Designing a nanobody against anhydro-N-acetylmuramic acid kinase

A binding site that mixes nonpolar and charged groups poses a chemical problem: the binder must cover the greasy surface without stripping water from charges and leaving them unpartnered. The site on this target, anhydro-N-acetylmuramic acid kinase from Eubacteriales, is of that kind, with aromatic and aliphatic residues lying among glutamates. All structures and binding effects described here are computed, and none is measured.

The target sequence is: MEKIIQTPRLTLRPIRETDFETTYAYTGDLEGTRYMVFLPHKTPDEARKFLRAAAREWAKPHPGYFEFAVLLQGQHIGGVALTLCEEDGTSELGWILRRDHWGKGYATEAAQALVGFAREIGIQKLIAHCDHRNTGSYRVMEHLGMTLEKTGVRPYQEAGAPVAEYQYALTL

The starting nanobody sequence is: EVQLVESGGGLVQAGGSLGLSCSASGLTDGANPNGWYRQAPGKQREFVARISSSDRTYYADTVKGRFTISRDNAKNTVYLQMNSLKPEDTAVYYCSSARFLYTAYWGQGTLVTVSS

Structure prediction before any mutation:
Amino acid sequence: MEKIIQTPRLTLRPIRETDFETTYAYTGDLEGTRYMVFLPHKTPDEARKFLRAAAREWAKPHPGYFEFAVLLQGQHIGGVALTLCEEDGTSELGWILRRDHWGKGYATEAAQALVGFAREIGIQKLIAHCDHRNTGSYRVMEHLGMTLEKTGVRPYQEAGAPVAEYQYALTL
Amino acid sequence: EVQLVESGGGLVQAGGSLGLSCSASGLTDGANPNGWYRQAPGKQREFVARISSSDRTYYADTVKGRFTISRDNAKNTVYLQMNSLKPEDTAVYYCSSARFLYTAYWGQGTLVTVSS
Repeated sequence: MEKIIQTPRLTLRPIRETDFETTYAYTGDLEGTRYMVFLPHKTPDEARKFLRAAAREWAKPHPGYFEFAVLLQGQHIGGVALTLCEEDGTSELGWILRRDHWGKGYATEAAQALVGFAREIGIQKLIAHCDHRNTGSYRVMEHLGMTLEKTGVRPYQEAGAPVAEYQYALTL
Repeated sequence: EVQLVESGGGLVQAGGSLGLSCSASGLTDGANPNGWYRQAPGKQREFVARISSSDRTYYADTVKGRFTISRDNAKNTVYLQMNSLKPEDTAVYYCSSARFLYTAYWGQGTLVTVSS
């Protein structure tokens, strides 16, 4: 599947294996991935495995995962993704940008474009998760019109204590 | 489609041991099972154990020293060896898998009952 999305400032295109160096720059960033359950990538090989799997999804007639490279004036600054859950028509949004591009509305702009893409392909409900301390992440969710649906527990502890997880939702 | 299937649950006496496994089907190269959670009746689902892509292991304090997580990537399978079981370990145990960067998949769960 080939999909390119234009926004006022951004181009979203299918992520590809050749994006390795710019992808690892943010997936391997310890500080930038502090609140991410499945990051950082500890080695370059982990980033390559992710890219190969994500590119293979794009090659399918019916992808179950859509990872877009987020480009600002041709510069790859992050990723935004839609993960399908076919059981109940629910899908999950996710995003990450390089830290030097935070605080400029790029995550909201990219995620808003994926809300539009989700409607186009017939998604009925979007969710997103974050660590309760990740105020930047849930502010993006609020700007998308998502509302807090439930509070759960992250799959890790901090200083021996449970960490709350926010789940936001948007009905399409 | 991704399906996670837990097995190995059952009834065991306190002080006993039980091994759980979780097999994945429909997963791609980037989405192997990597974690265990549990939910006792009337309680929130809680973290038990996780194994990272670099084989680092993490445990809830309540199970450290008694439970061991391991995996076999060739079989897309994650295991939980539970020793020195207590009645407080009674729960439905769920395995989890990361789907790429942002999403977890859950299994259906397997019931573990620890009798006194």

Numbering runs sequentially along each chain and follows no antibody scheme. In the starting model, the binder's third hypervariable loop, CDR3, makes most of the contacts. Its Phe100 and Leu101 meet the target helix bearing Phe50, while its Tyr102 and Thr103 lie against the target's strands. Each mutant is made from the best design so far and compared with it.

In the presence of Tyr102 to His, predicted binding is greatly diminished. The tyrosine rests on target Ala81, Gly94, Trp95 and Ile96 in the strands and on Met36 in a loop, whereas the mutant has no reliable bound model. The smaller, more polar imidazole probably covers this largely nonpolar surface poorly.

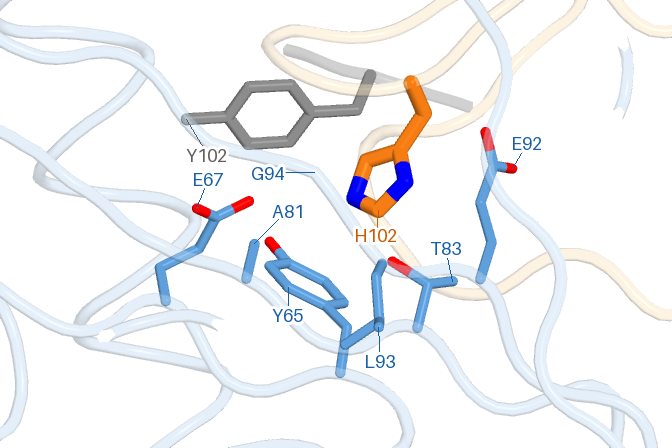
Tyr102 to His near target Glu67, Ala81 and Gly94, with the old side chain gray, the new one orange and target residues blue. Each close-up shows one of several predicted models, with close polar atoms joined by dashes; the text counts only contacts that most of the models share.

The mutant combining Tyr102 to Ser and Thr103 to Gln loses much of its predicted affinity. It gives up both the ring and a threonine that hydrogen-bonds to target Thr83 and Glu92. Its placement is uncertain, and the two effects cannot be separated.

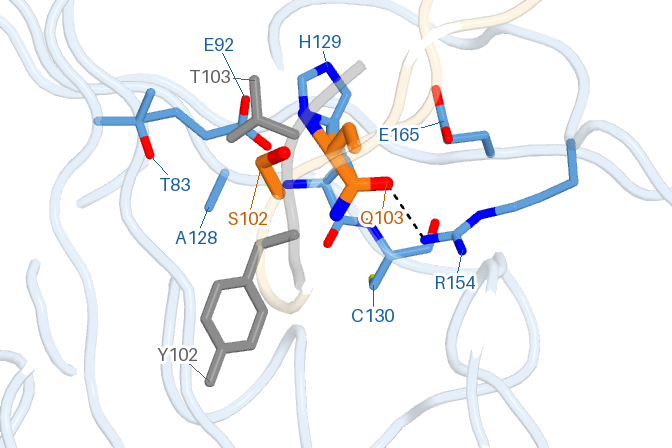
Tyr102 to Ser and Thr103 to Gln, with target Thr83, Glu92 and His129.

For Leu101 to Tyr, the prediction is far poorer binding. Leucine sits against target Leu39 and Phe50, and no dependable complex emerges with tyrosine. A longer, rigid side chain ending in a hydroxyl may fit this hydrophobic patch badly.

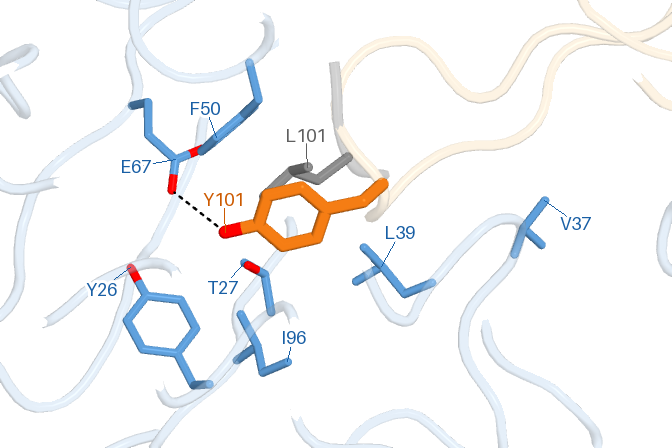
Leu101 to Tyr, with target Leu39 and Phe50.

Computed against the best design so far, Phe100 to Tyr with Thr103 to Val leaves binding about level. The new ring stays against target Phe50, Ala53 and Tyr65 and adds a hydrogen bond to Glu57. Valine still touches target Thr83 and Glu92 but lacks the hydroxyl that bonds to them. Gain and loss may cancel, and neither mutation is kept.

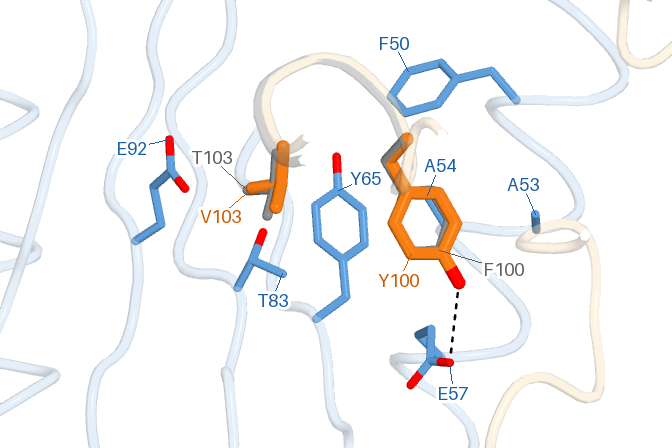
Phe100 to Tyr and Thr103 to Val, with target Phe50, Glu57, Thr83 and Glu92.

With Asp29 to Glu and Leu101 to Trp, the binder is expected to bind far less avidly. The aspartate, in CDR1, forms a salt bridge with target Arg56, but the mutant's contacts cannot be assigned. Since glutamate preserves the charge, the bulky indole is the likelier cause, in line with the tyrosine result at that position.

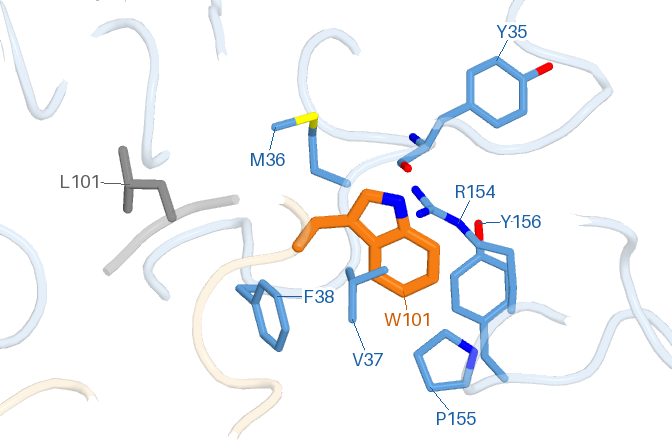
Leu101 to Trp, overlaid on the earlier design's pose, with target Met36, Phe38 and Pro155.

When Leu101 to Trp accompanies Tyr102 to Leu, modelled binding is sharply reduced. No trustworthy arrangement replaces the original packing. Reversing the aliphatic and aromatic order keeps the loop hydrophobic, which suggests that shape matters as well.

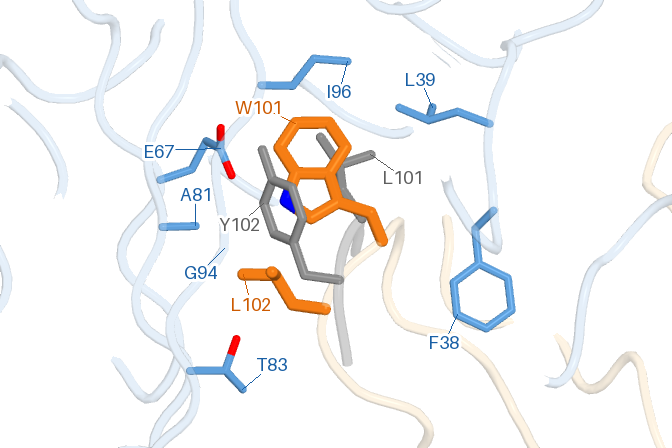
Leu101 to Trp and Tyr102 to Leu, with target Leu39, Ala81 and Ile96.

The mutant carrying Gly30 to Thr and Tyr102 to Val suffers a large loss of predicted affinity. The CDR1 glycine only grazes target Ala53, and the mutant cannot be placed securely. Valine is plausibly too short to replace the ring, although the threonine may contribute.

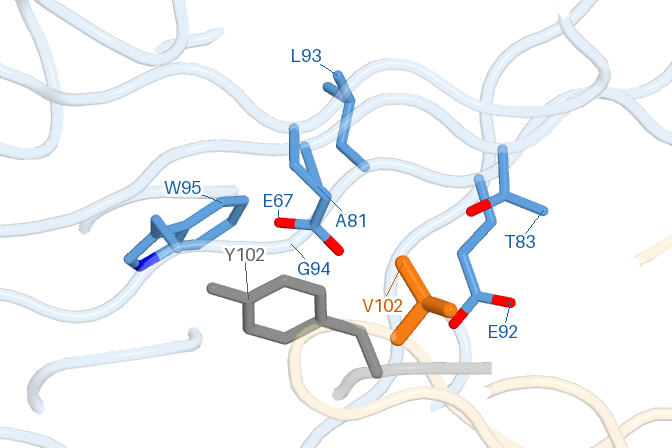
Tyr102 to Val, with target Ala81, Gly94 and Trp95.

The computed verdict on Tyr102 to Lys is much poorer binding. Lysine could in principle pair with a nearby target glutamate, yet no convincing complex forms. A flexible, charged chain seems a poor substitute for a flat ring.

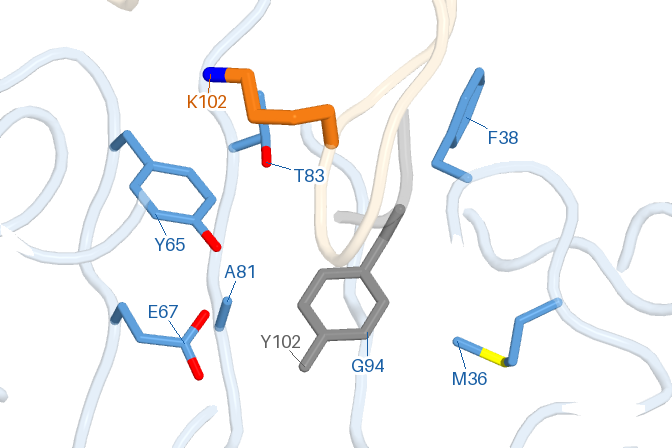
Tyr102 to Lys, overlaid on the earlier design's pose, with target Met36, Glu67 and Gly94.

Compared with the best design so far, Asn34 to Thr improves predicted binding and is carried forward. This CDR1 asparagine merely brushes target Phe38, and threonine has no lasting contact, so local interactions do not explain the gain. Elsewhere, binder Tyr102 gains a hydrogen bond to target Glu67, and the bond to target Glu46 passes from binder Ser53 to Ser54.

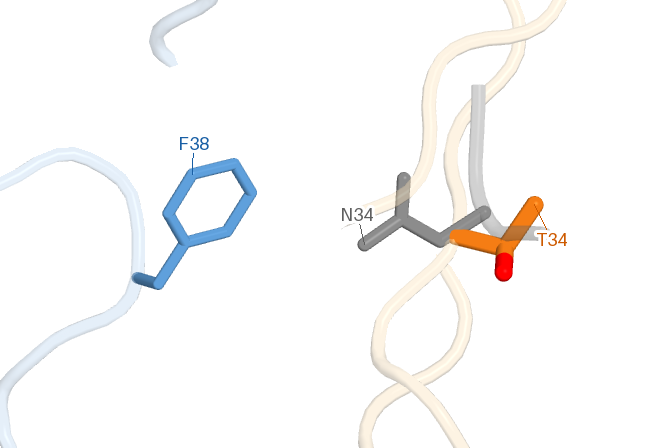
Asn34 to Thr, with target Phe38.

With Ala98 to Val and Ala104 to Val, the binder is predicted to bind more avidly, and both are kept. The two CDR3 alanines touch target Phe38; Val98 stays there, while Val104 meets target Pro155. Binder Ser96 also reaches that proline, and framework Trp106 hydrogen-bonds to the backbone of target Val153. The larger nonpolar groups probably fill space against these loops, though neither can be credited alone.

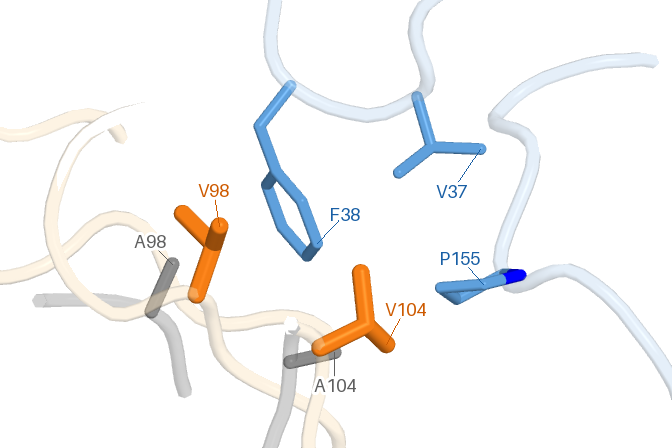
Ala98 to Val and Ala104 to Val, with target Val37, Phe38 and Pro155.

In the presence of Asp29 to Met, computed binding is diminished, so aspartate stays. By now it only skims target Ala53, and methionine finds no stable partner. The recently gained contacts of binder Ser96 and Trp106 disappear, suggesting an indirect effect on how the binder sits.

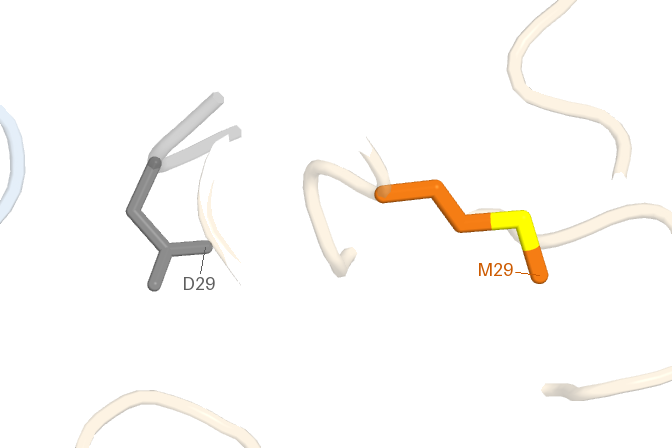
Asp29 to Met, with the old binder overlaid on the new pose and no target residue near enough to draw.

The mutant with Tyr58 to Ile and Phe100 to Asn gains predicted affinity and becomes the best design so far. In CDR2, isoleucine retains little of tyrosine's contact with target Gln157. Asparagine leaves the target helix, stays against Tyr65 and hydrogen-bonds to Thr83. Meanwhile, binder Arg56 forms a salt bridge with target Glu46, and binder Ser54 moves its hydrogen bond to target Asp45. These polar pairings may outweigh the lost packing, but each mutation's share is unknown.

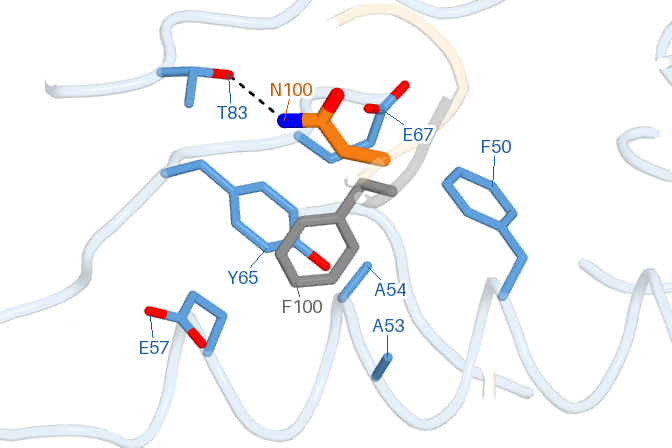
Phe100 to Asn, with target Phe50, Tyr65 and Thr83.

For Gly35 to Leu with Tyr102 to Lys, the result is far poorer predicted binding. The CDR1 leucine gains contact with target Phe38 and Pro155. Lysine forms a salt bridge with target Glu67, to which the tyrosine hydrogen-bonds, but loses Met36 and Ile96. Binder Trp106 also parts from target Val153. The charge pair apparently fails to repay these losses.

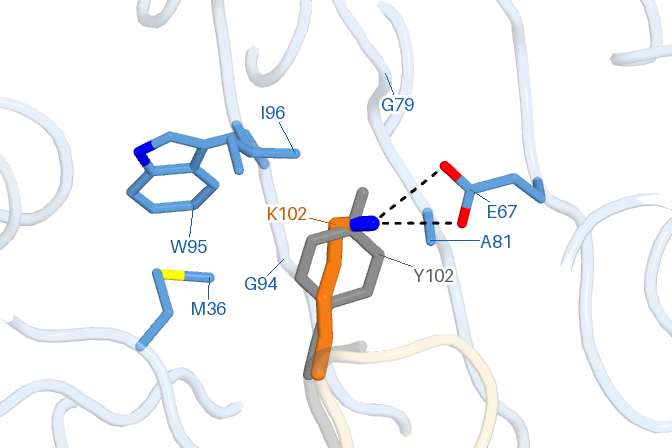
Tyr102 to Lys, with target Met36, Glu67 and Ile96.

Computed against the best design so far, Thr34 to Leu with Tyr102 to Lys is strongly unfavorable. Leucine makes no persistent contact, lysine retains only target Gly94 among the ring's partners, and the binder shifts. The earlier result for lysine alone suggests that it does much of the harm.

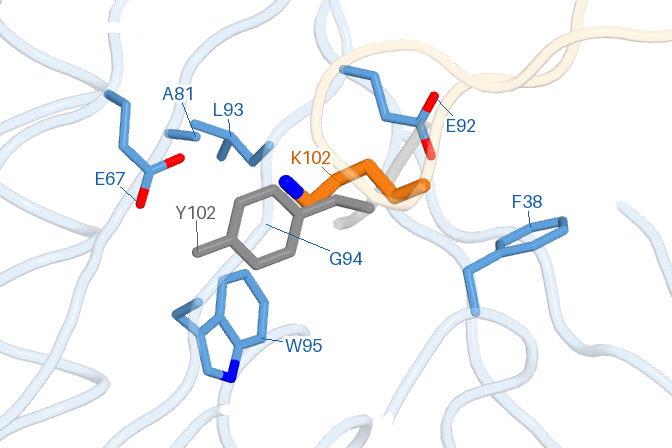
Tyr102 to Lys, with target Glu67, Glu92 and Gly94.

With Asp29 to Ile and Tyr102 to Ile, the binder is expected to hold the target much less tightly. Its Ile29 has no regular partner, and its Ile102 reaches only target Glu92 and Gly94 in a displaced complex. A branched aliphatic group presumably replaces neither the ring's breadth nor its hydroxyl.

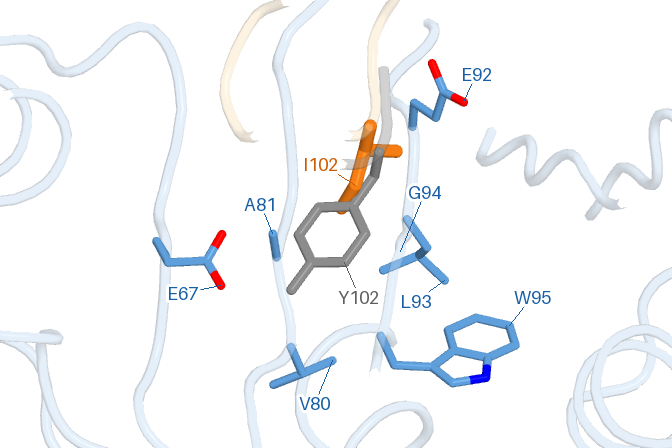
Tyr102 to Ile, with target Glu67, Glu92 and Gly94.

The best design overall carries Asn34 to Thr, Tyr58 to Ile, Ala98 to Val, Phe100 to Asn and Ala104 to Val. It is predicted to bind far better than the starting nanobody, through a confidently modelled interface.

Its sequence is: EVQLVESGGGLVQAGGSLGLSCSASGLTDGANPTGWYRQAPGKQREFVARISSSDRTIYADTVKGRFTISRDNAKNTVYLQMNSLKPEDTAVYYCSSVRNLYTVYWGQGTLVTVSS

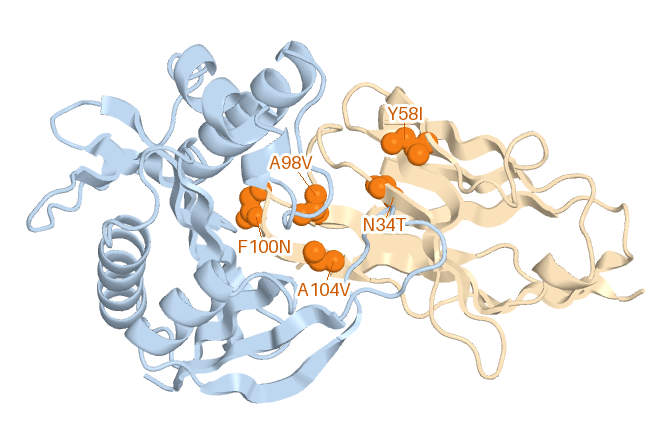
The final complex, with the target pale blue, the binder pale orange and side chains that differ from the start as orange spheres.

The predictions favor an interface centered on CDR3. Binder Tyr102 covers the strand surface around target Gly94 and bonds to Glu67, while binder Leu101 fits target Leu39 and Phe50. Binder Thr103 offers a hydroxyl to target Thr83 and Glu92, although valine is tolerated there alongside Tyr100. Valines at binder positions 98 and 104 together suit target Phe38 and Pro155. Position 100 need not be aromatic, since asparagine is favored in combination with Ile58, and threonine is preferred over asparagine at position 34. The changes the predictions discourage are methionine at position 29, large aromatics at 101 and, most consistently, replacement of Tyr102.